Side-chain edits in a minibinder against a PqqD family peptide chaperone

The target is the HPr-rel-A system PqqD family peptide chaperone from Sphingomonadales.

Target sequence: MNGQSDRVAAAGEPVWHGPGAGRLRLEPLDTLTIAYDRTSGQTHLLAPPLPELLDLLAAGPATGAALVARMAEQFDLGDQDVPSLVAERLAELTAMGLVERR

Starting minibinder sequence: PSKKERKKALENLPSRNEEAAKEFVEKIKELDFFDEEARKSLIKSVKNFIEVAKGKMPKAERFLKRVLKQLKKL

Predicted starting complex, target first:
Amino acid sequence: MNGQSDRVAAAGEPVWHGPGAGRLRLEPLDTLTIAYDRTSGQTHLLAPPLPELLDLLAAGPATGAALVARMAEQFDLGDQDVPSLVAERLAELTAMGLVERR
Amino acid sequence: PSKKERKKALENLPSRNEEAAKEFVEKIKELDFFDEEARKSLIKSVKNFIEVAKGKMPKAERFLKRVLKQLKKL
Repeated sequence: MNGQSDRVAAAGEPVWHGPGAGRLRLEPLDTLTIAYDRTSGQTHLLAPPLPELLDLLAAGPATGAALVARMAEQFDLGDQDVPSLVAERLAELTAMGLVERR
Repeated sequence: PSKKERKKALENLPSRNEEAAKEFVEKIKELDFFDEEARKSLIKSVKNFIEVAKGKMPKAERFLKRVLKQLKKL
């Protein structure tokens, strides 16, 4: 009989999830974004690329590598180390309770 | 090259940041969820962002410090 460990549910690549629909109110304001979180009652000031990451995750869950690729493709991030930048920003969003990885 | 010219155009924005910071806070005040709790949250959020920008993004750091001053005056 096949073992119970033949599931592939825990792949090695983390998948990031954004907040559920309707939870955040994102108000673009010049180059920054004001984010009102209905769940926590907190209001955050977000600078690029935080709103962009949230927008990408609103379209569906994504791996960190997919987020890095999409960010580098869509935005001019200069000579920044984009994988490190994205990882640090995702950790920041996690601390705010706005994203989670699976 | 055109990329060089675009970078120079973006750098001109910091010379206007003082007025932009005042207008930015005025627009924050117009948001219908803005109240004393939101002001306090935003102050904390801006302080954290200043620490992230420090030493890496001097133009953003300067703008954020001006926004912080305006929020504290409210």

None of these binders has been made or assayed, so structures and outcomes alike are predictions.

The first candidate applies Asp32Gln+Ala38Leu to the starting design, the initial parent. The binder's loop residue Asp32 forms a salt bridge with target Arg25, while Ala38 in helix 3 grazes target Thr43. Predicted binding worsens sharply. The complex cannot be modelled reliably, so a lost charge pair and crowding by leucine are both only possible causes.

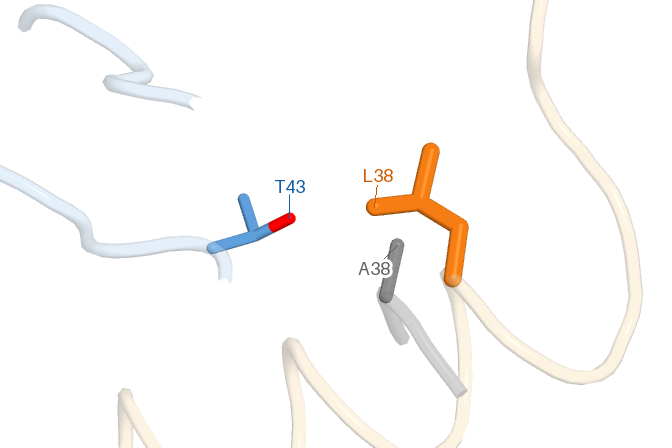
Ala38Leu is shown beside target Thr43, with the old side chain gray, the new one orange and the target blue. In every panel, a dashed line is a polar contact in that particular model; the text goes by what most predictions agree on, which may be fewer bonds.

Phe24Gln replaces a helix 2 ring that rests against target Leu29, Leu32 and Leu45. The variant's affinity is estimated to be lower than the parent's. Glutamine keeps only Leu29, the binder shifts, and its Lys27 loses a salt bridge to target Asp30. A polar amide probably covers this leucine patch poorly.

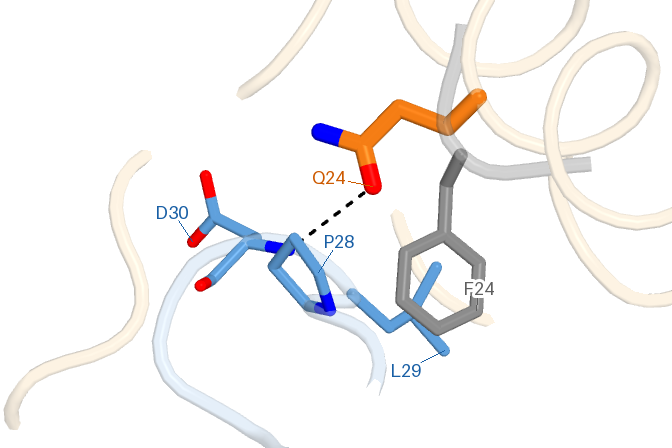
Phe24Gln is shown near target Leu29 and Asp30, with the old binder overlaid on the new pose.

Lys3Leu alters a helix 1 residue that has no lasting contact with the target. This candidate ranks above the parent in predicted affinity and replaces it. Leucine settles against target Pro48, Pro49, Phe75 and Leu77, and binder Arg6 gains a salt bridge to target Glu52. Covering this nonpolar surface likely anchors helix 1.

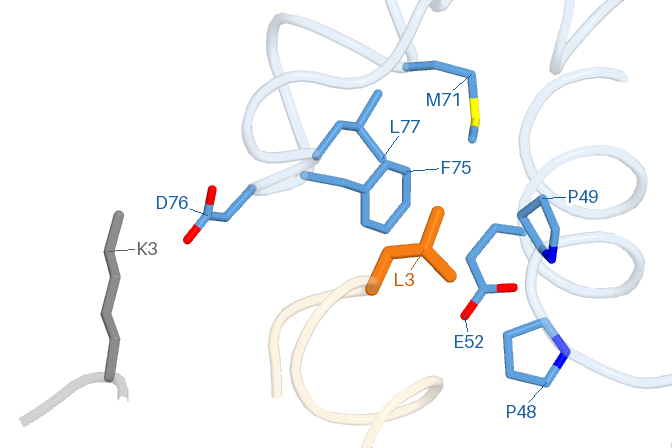
Lys3Leu is overlaid near target Pro48, Pro49, Phe75 and Leu77.

Lys7Ser shortens a helix 1 side chain that only brushes target Pro48 and Gln80. Binding is predicted to hold, and the parent stays. Serine still skims Pro48, suggesting that neither polar residue contributes much here.

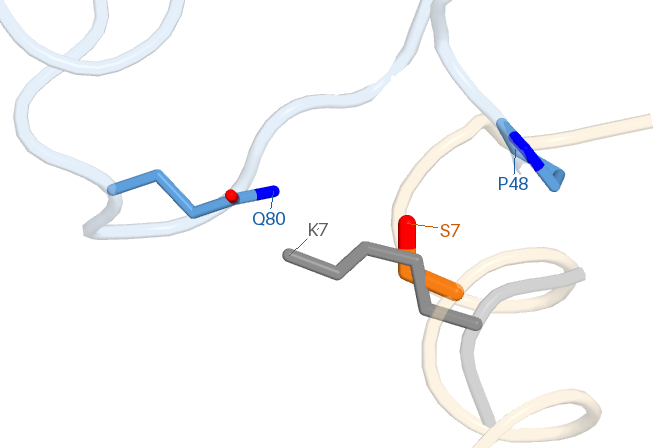
Lys7Ser is shown with target Pro48 and Gln80.

In Arg6Glu+Ser41Thr, the original arginine meets target Pro48 and Glu52, while the helix 3 serine contacts target Gln42 and hydrogen-bonds to the Thr43 backbone. Estimated affinity is close to the parent's, and neither edit is kept. The binder shifts: Glu6 loses the salt bridge but meets target Ala47 and forms a backbone hydrogen bond with Pro48, while Thr41 makes only glancing contact. Gains and losses may cancel.

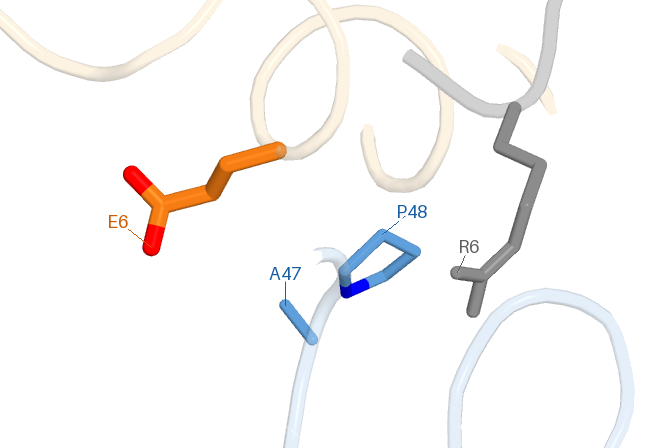
Arg6Glu is overlaid beside target Ala47 and Pro48.

Phe24Met puts a flexible chain in place of the ring spanning target Leu29, Leu32 and Leu45. Against the parent, computed affinity is lower. Methionine reaches the first two leucines but misses Leu45, and binder Lys27 again loses its salt bridge. Hydrophobicity alone seems insufficient without the breadth of the ring.

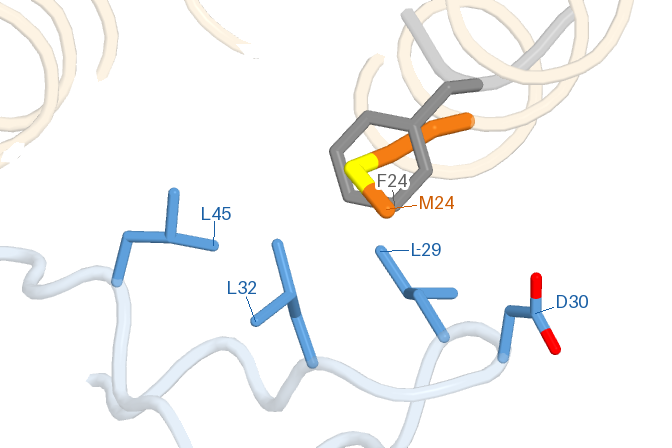
Phe24Met is shown among target Leu29, Asp30, Leu32 and Leu45.

Pro1Met changes the binder's N-terminal residue, which has no stable partner on the target. Modelled binding is about the same, and the edit is dropped. Methionine only grazes target Phe75, probably too lightly to matter.

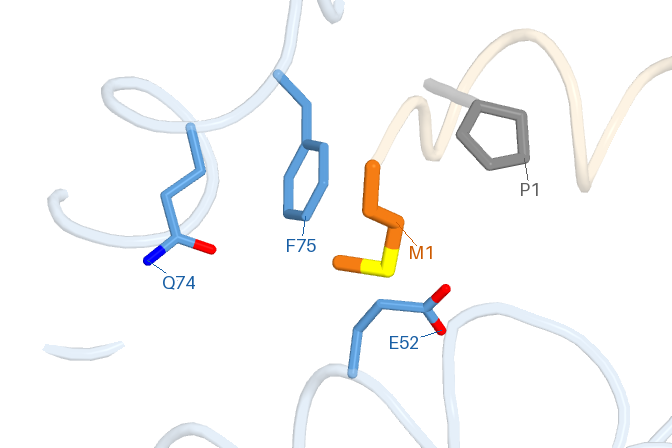
Pro1Met is overlaid near target Glu52, Gln74 and Phe75.

Ile28Met alters a helix 2 residue lying against target Ile34. The variant's affinity is estimated to be near that of the parent, which stays. Methionine keeps the same contact, so this site appears to accept either nonpolar shape.

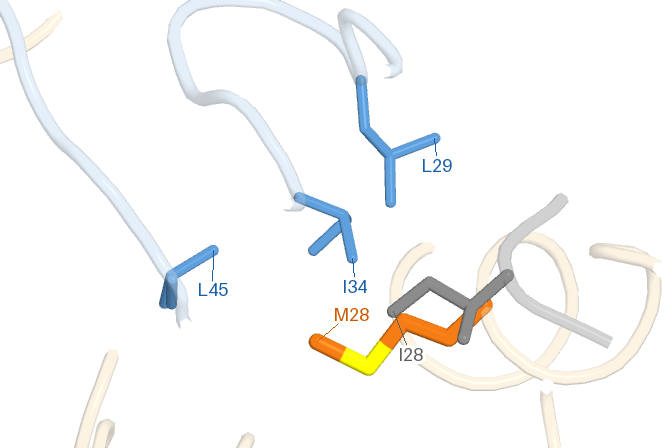
Ile28Met is shown with target Leu29, Ile34 and Leu45.

Leu31Ile+Ser45Asn changes a loop leucine touching target Glu27 and Ile34, and a helix 3 serine that contacts target His44 and hydrogen-bonds to the Leu45 backbone. This candidate falls below the parent in predicted affinity. Both new residues keep those contacts, although binder Leu3 and Phe49 lose touch with target Pro48 and Leu32, respectively. The local contacts do not explain the decline, and neither edit can be singled out.

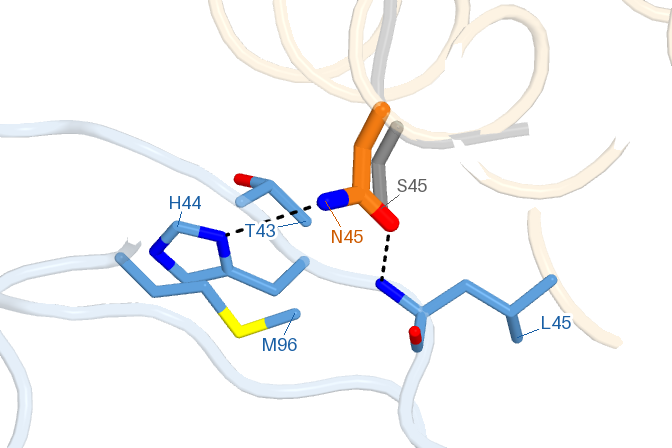
Ser45Asn is shown near target Thr43, His44, Leu45 and Met96.

Ala38Ser adds a hydroxyl to the small residue just within reach of target Thr43. Binding is expected to hold, and the parent is unchanged. Serine forms a hydrogen bond with Thr43, which may only repay the cost of displacing water from both partners.

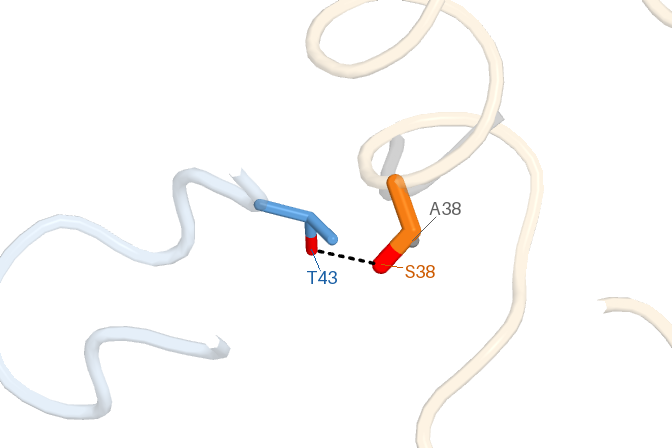
Ala38Ser is shown beside target Thr43.

Phe24Trp+Phe33Val enlarges the ring on the target's leucine patch and removes a loop ring that contacts target Arg25, Glu27, Ile34 and Tyr36. Estimated affinity is lower than the parent's. Tryptophan retains the leucines and hydrogen-bonds to target Asp30, but valine keeps only Tyr36. The binder also shifts, and its Arg6 loses the salt bridge. Reduced loop packing is a plausible cause, though the bulk of tryptophan could contribute.

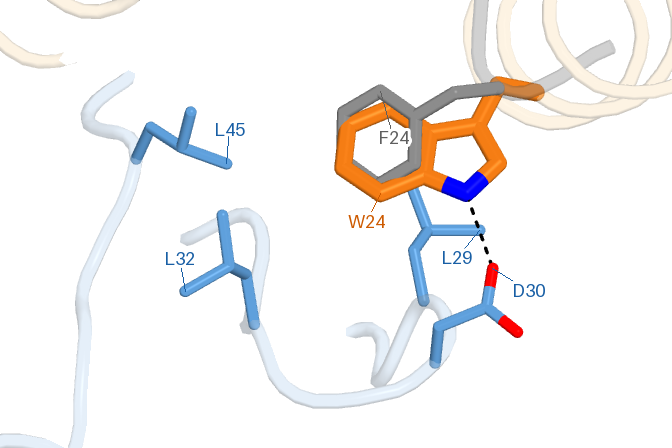
Phe24Trp is shown among target Leu29, Asp30, Leu32 and Leu45.

Ile28Met+Leu42Met pairs the earlier edit beside target Ile34 with one in helix 3, where leucine meets target Thr43 and Leu45. Relative to the parent, computed affinity is similar, and the pair is not retained. Met42 additionally reaches target Ile34 and His44, and its backbone hydrogen-bonds to Thr43, while binder Met28 loosens. The packing seems to be redistributed with little net gain.

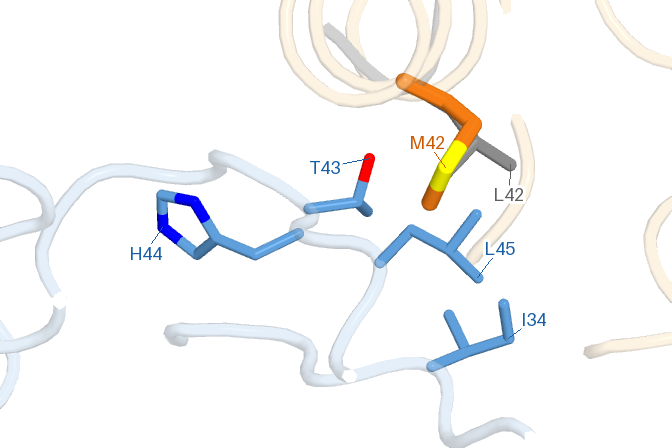
Leu42Met is shown with target Ile34, Thr43, His44 and Leu45.

Lys7Ile returns to the helix 1 lysine that skims target Pro48 and Gln80. Predicted binding improves, and the edit joins Lys3Leu in the parent. Isoleucine lies against target Pro48 and Pro49, while binder Lys4 and Leu10 gain contacts with target Leu77 and Thr31, respectively. Since serine makes little difference here, the benefit likely comes from nonpolar bulk on the proline rings more than from removing the charge.

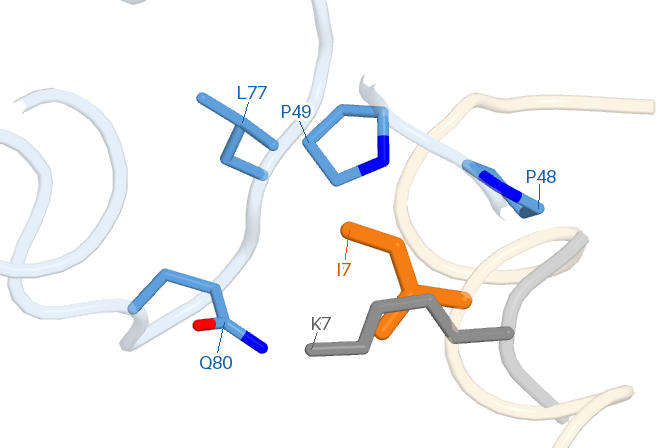
Lys7Ile is shown near target Pro48, Pro49, Leu77 and Gln80.

Phe49Trp+Ala60Phe enlarges both a helix 3 ring touching target Leu45 and Ala47 and a helix 4 alanine with no persistent contact. Affinity is estimated to exceed the parent's, and both edits are carried forward. Tryptophan keeps the old contacts, extends to target Leu50, Glu92 and Met96, and hydrogen-bonds to the Leu45 backbone. Binder Phe60 covers target Leu32 and Ala47. The rings plausibly fill unused space, but their separate contributions are unknown.

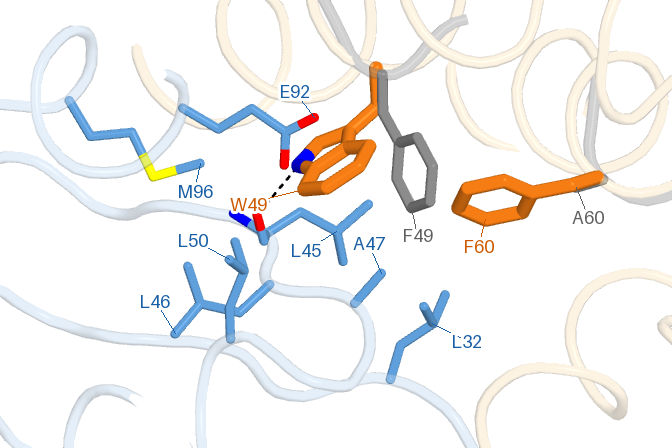
Phe49Trp+Ala60Phe is shown with target Leu32, Leu45, Ala47, Leu50, Glu92 and Met96.

Lys4Phe+Leu10Ile lies in helix 1. The lysine touches target Asp76 and Leu77, with a salt bridge and a backbone hydrogen bond to Asp76, and the leucine meets target Thr31, Ala47 and Pro48. This candidate is about level with the parent in predicted affinity and is not adopted. Phenylalanine keeps the backbone bond and trades the salt bridge for contact with target Gly78 and Gln80, while isoleucine exchanges target Ala47 for Leu32. The trades appear roughly even.

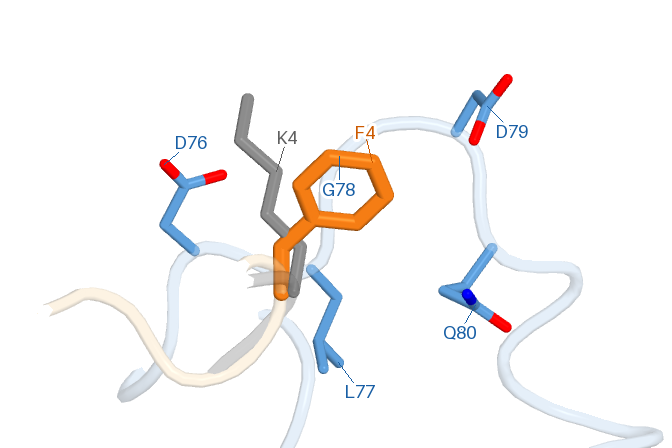
Lys4Phe is shown along the target loop from Asp76 to Gln80.

Ile7Lys+Phe60Ala restores two starting residues, removing the isoleucine on target Pro48 and Pro49 and the ring on target Leu32 and Ala47. Modelled binding worsens. Binder Lys7 makes only faint contact, Ala60 has no stable partner, and Lys4 loses target Leu77. Lost nonpolar packing is the likely reason, though the result does not isolate the value of Phe60.

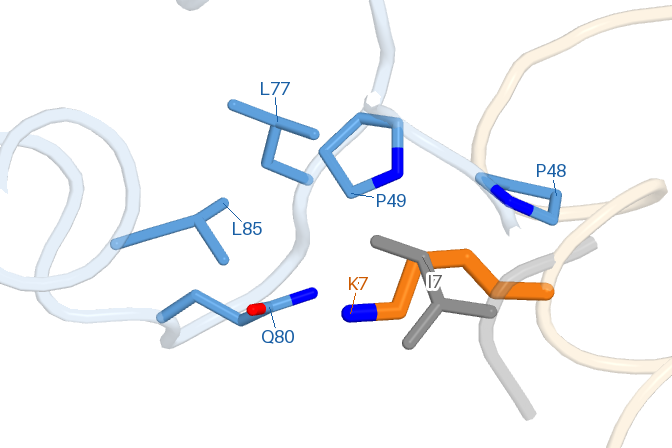
Ile7Lys is shown near target Pro48, Pro49, Leu77 and Gln80.

The best design overall is Lys3Leu+Lys7Ile+Phe49Trp+Ala60Phe, which ranks far above the start in predicted binding and has a confidently modelled interface.

Its sequence is: PSLKERIKALENLPSRNEEAAKEFVEKIKELDFFDEEARKSLIKSVKNWIEVAKGKMPKFERFLKRVLKQLKKL

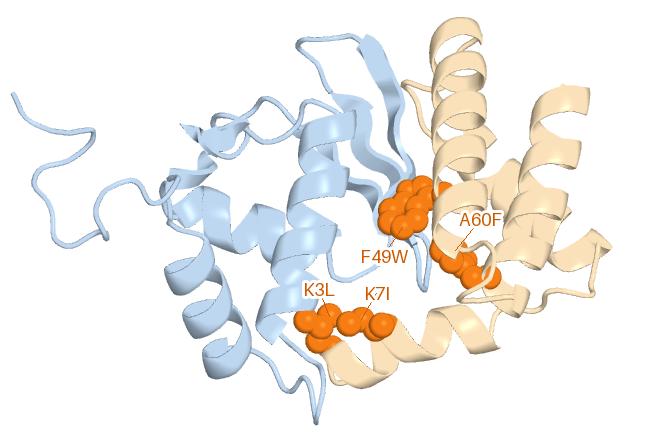
The whole final complex is shown with the target pale blue, the binder pale orange and the side chains that differ from the start as orange spheres.

The predictions favor a binder that covers several nonpolar patches on this target. In helix 1, they favor leucine at position 3, against target Pro49, Phe75 and Leu77, and isoleucine at position 7, against target Pro48 and Pro49. Phenylalanine at position 24 suits target Leu29, Leu32 and Leu45, and the binder's Trp49 and Phe60 are favored as a pair around target Ala47. Positions 28 and 42 supply further nonpolar packing and tolerate methionine. Around these contacts, binder Lys4 and Arg6 form salt bridges that appear replaceable when other contacts compensate.

The predictions also support keeping the binder's Leu31, acidic Asp32 and aromatic Phe33 near target Arg25 and Ile34, a small residue at position 38, and Ser45 against the target backbone, although the losses at these positions all come from paired edits. They argue against glutamine or methionine at position 24, lysine at position 3, and lysine or serine at position 7, and they give little reason to expect a gain from an added hydrogen bond alone.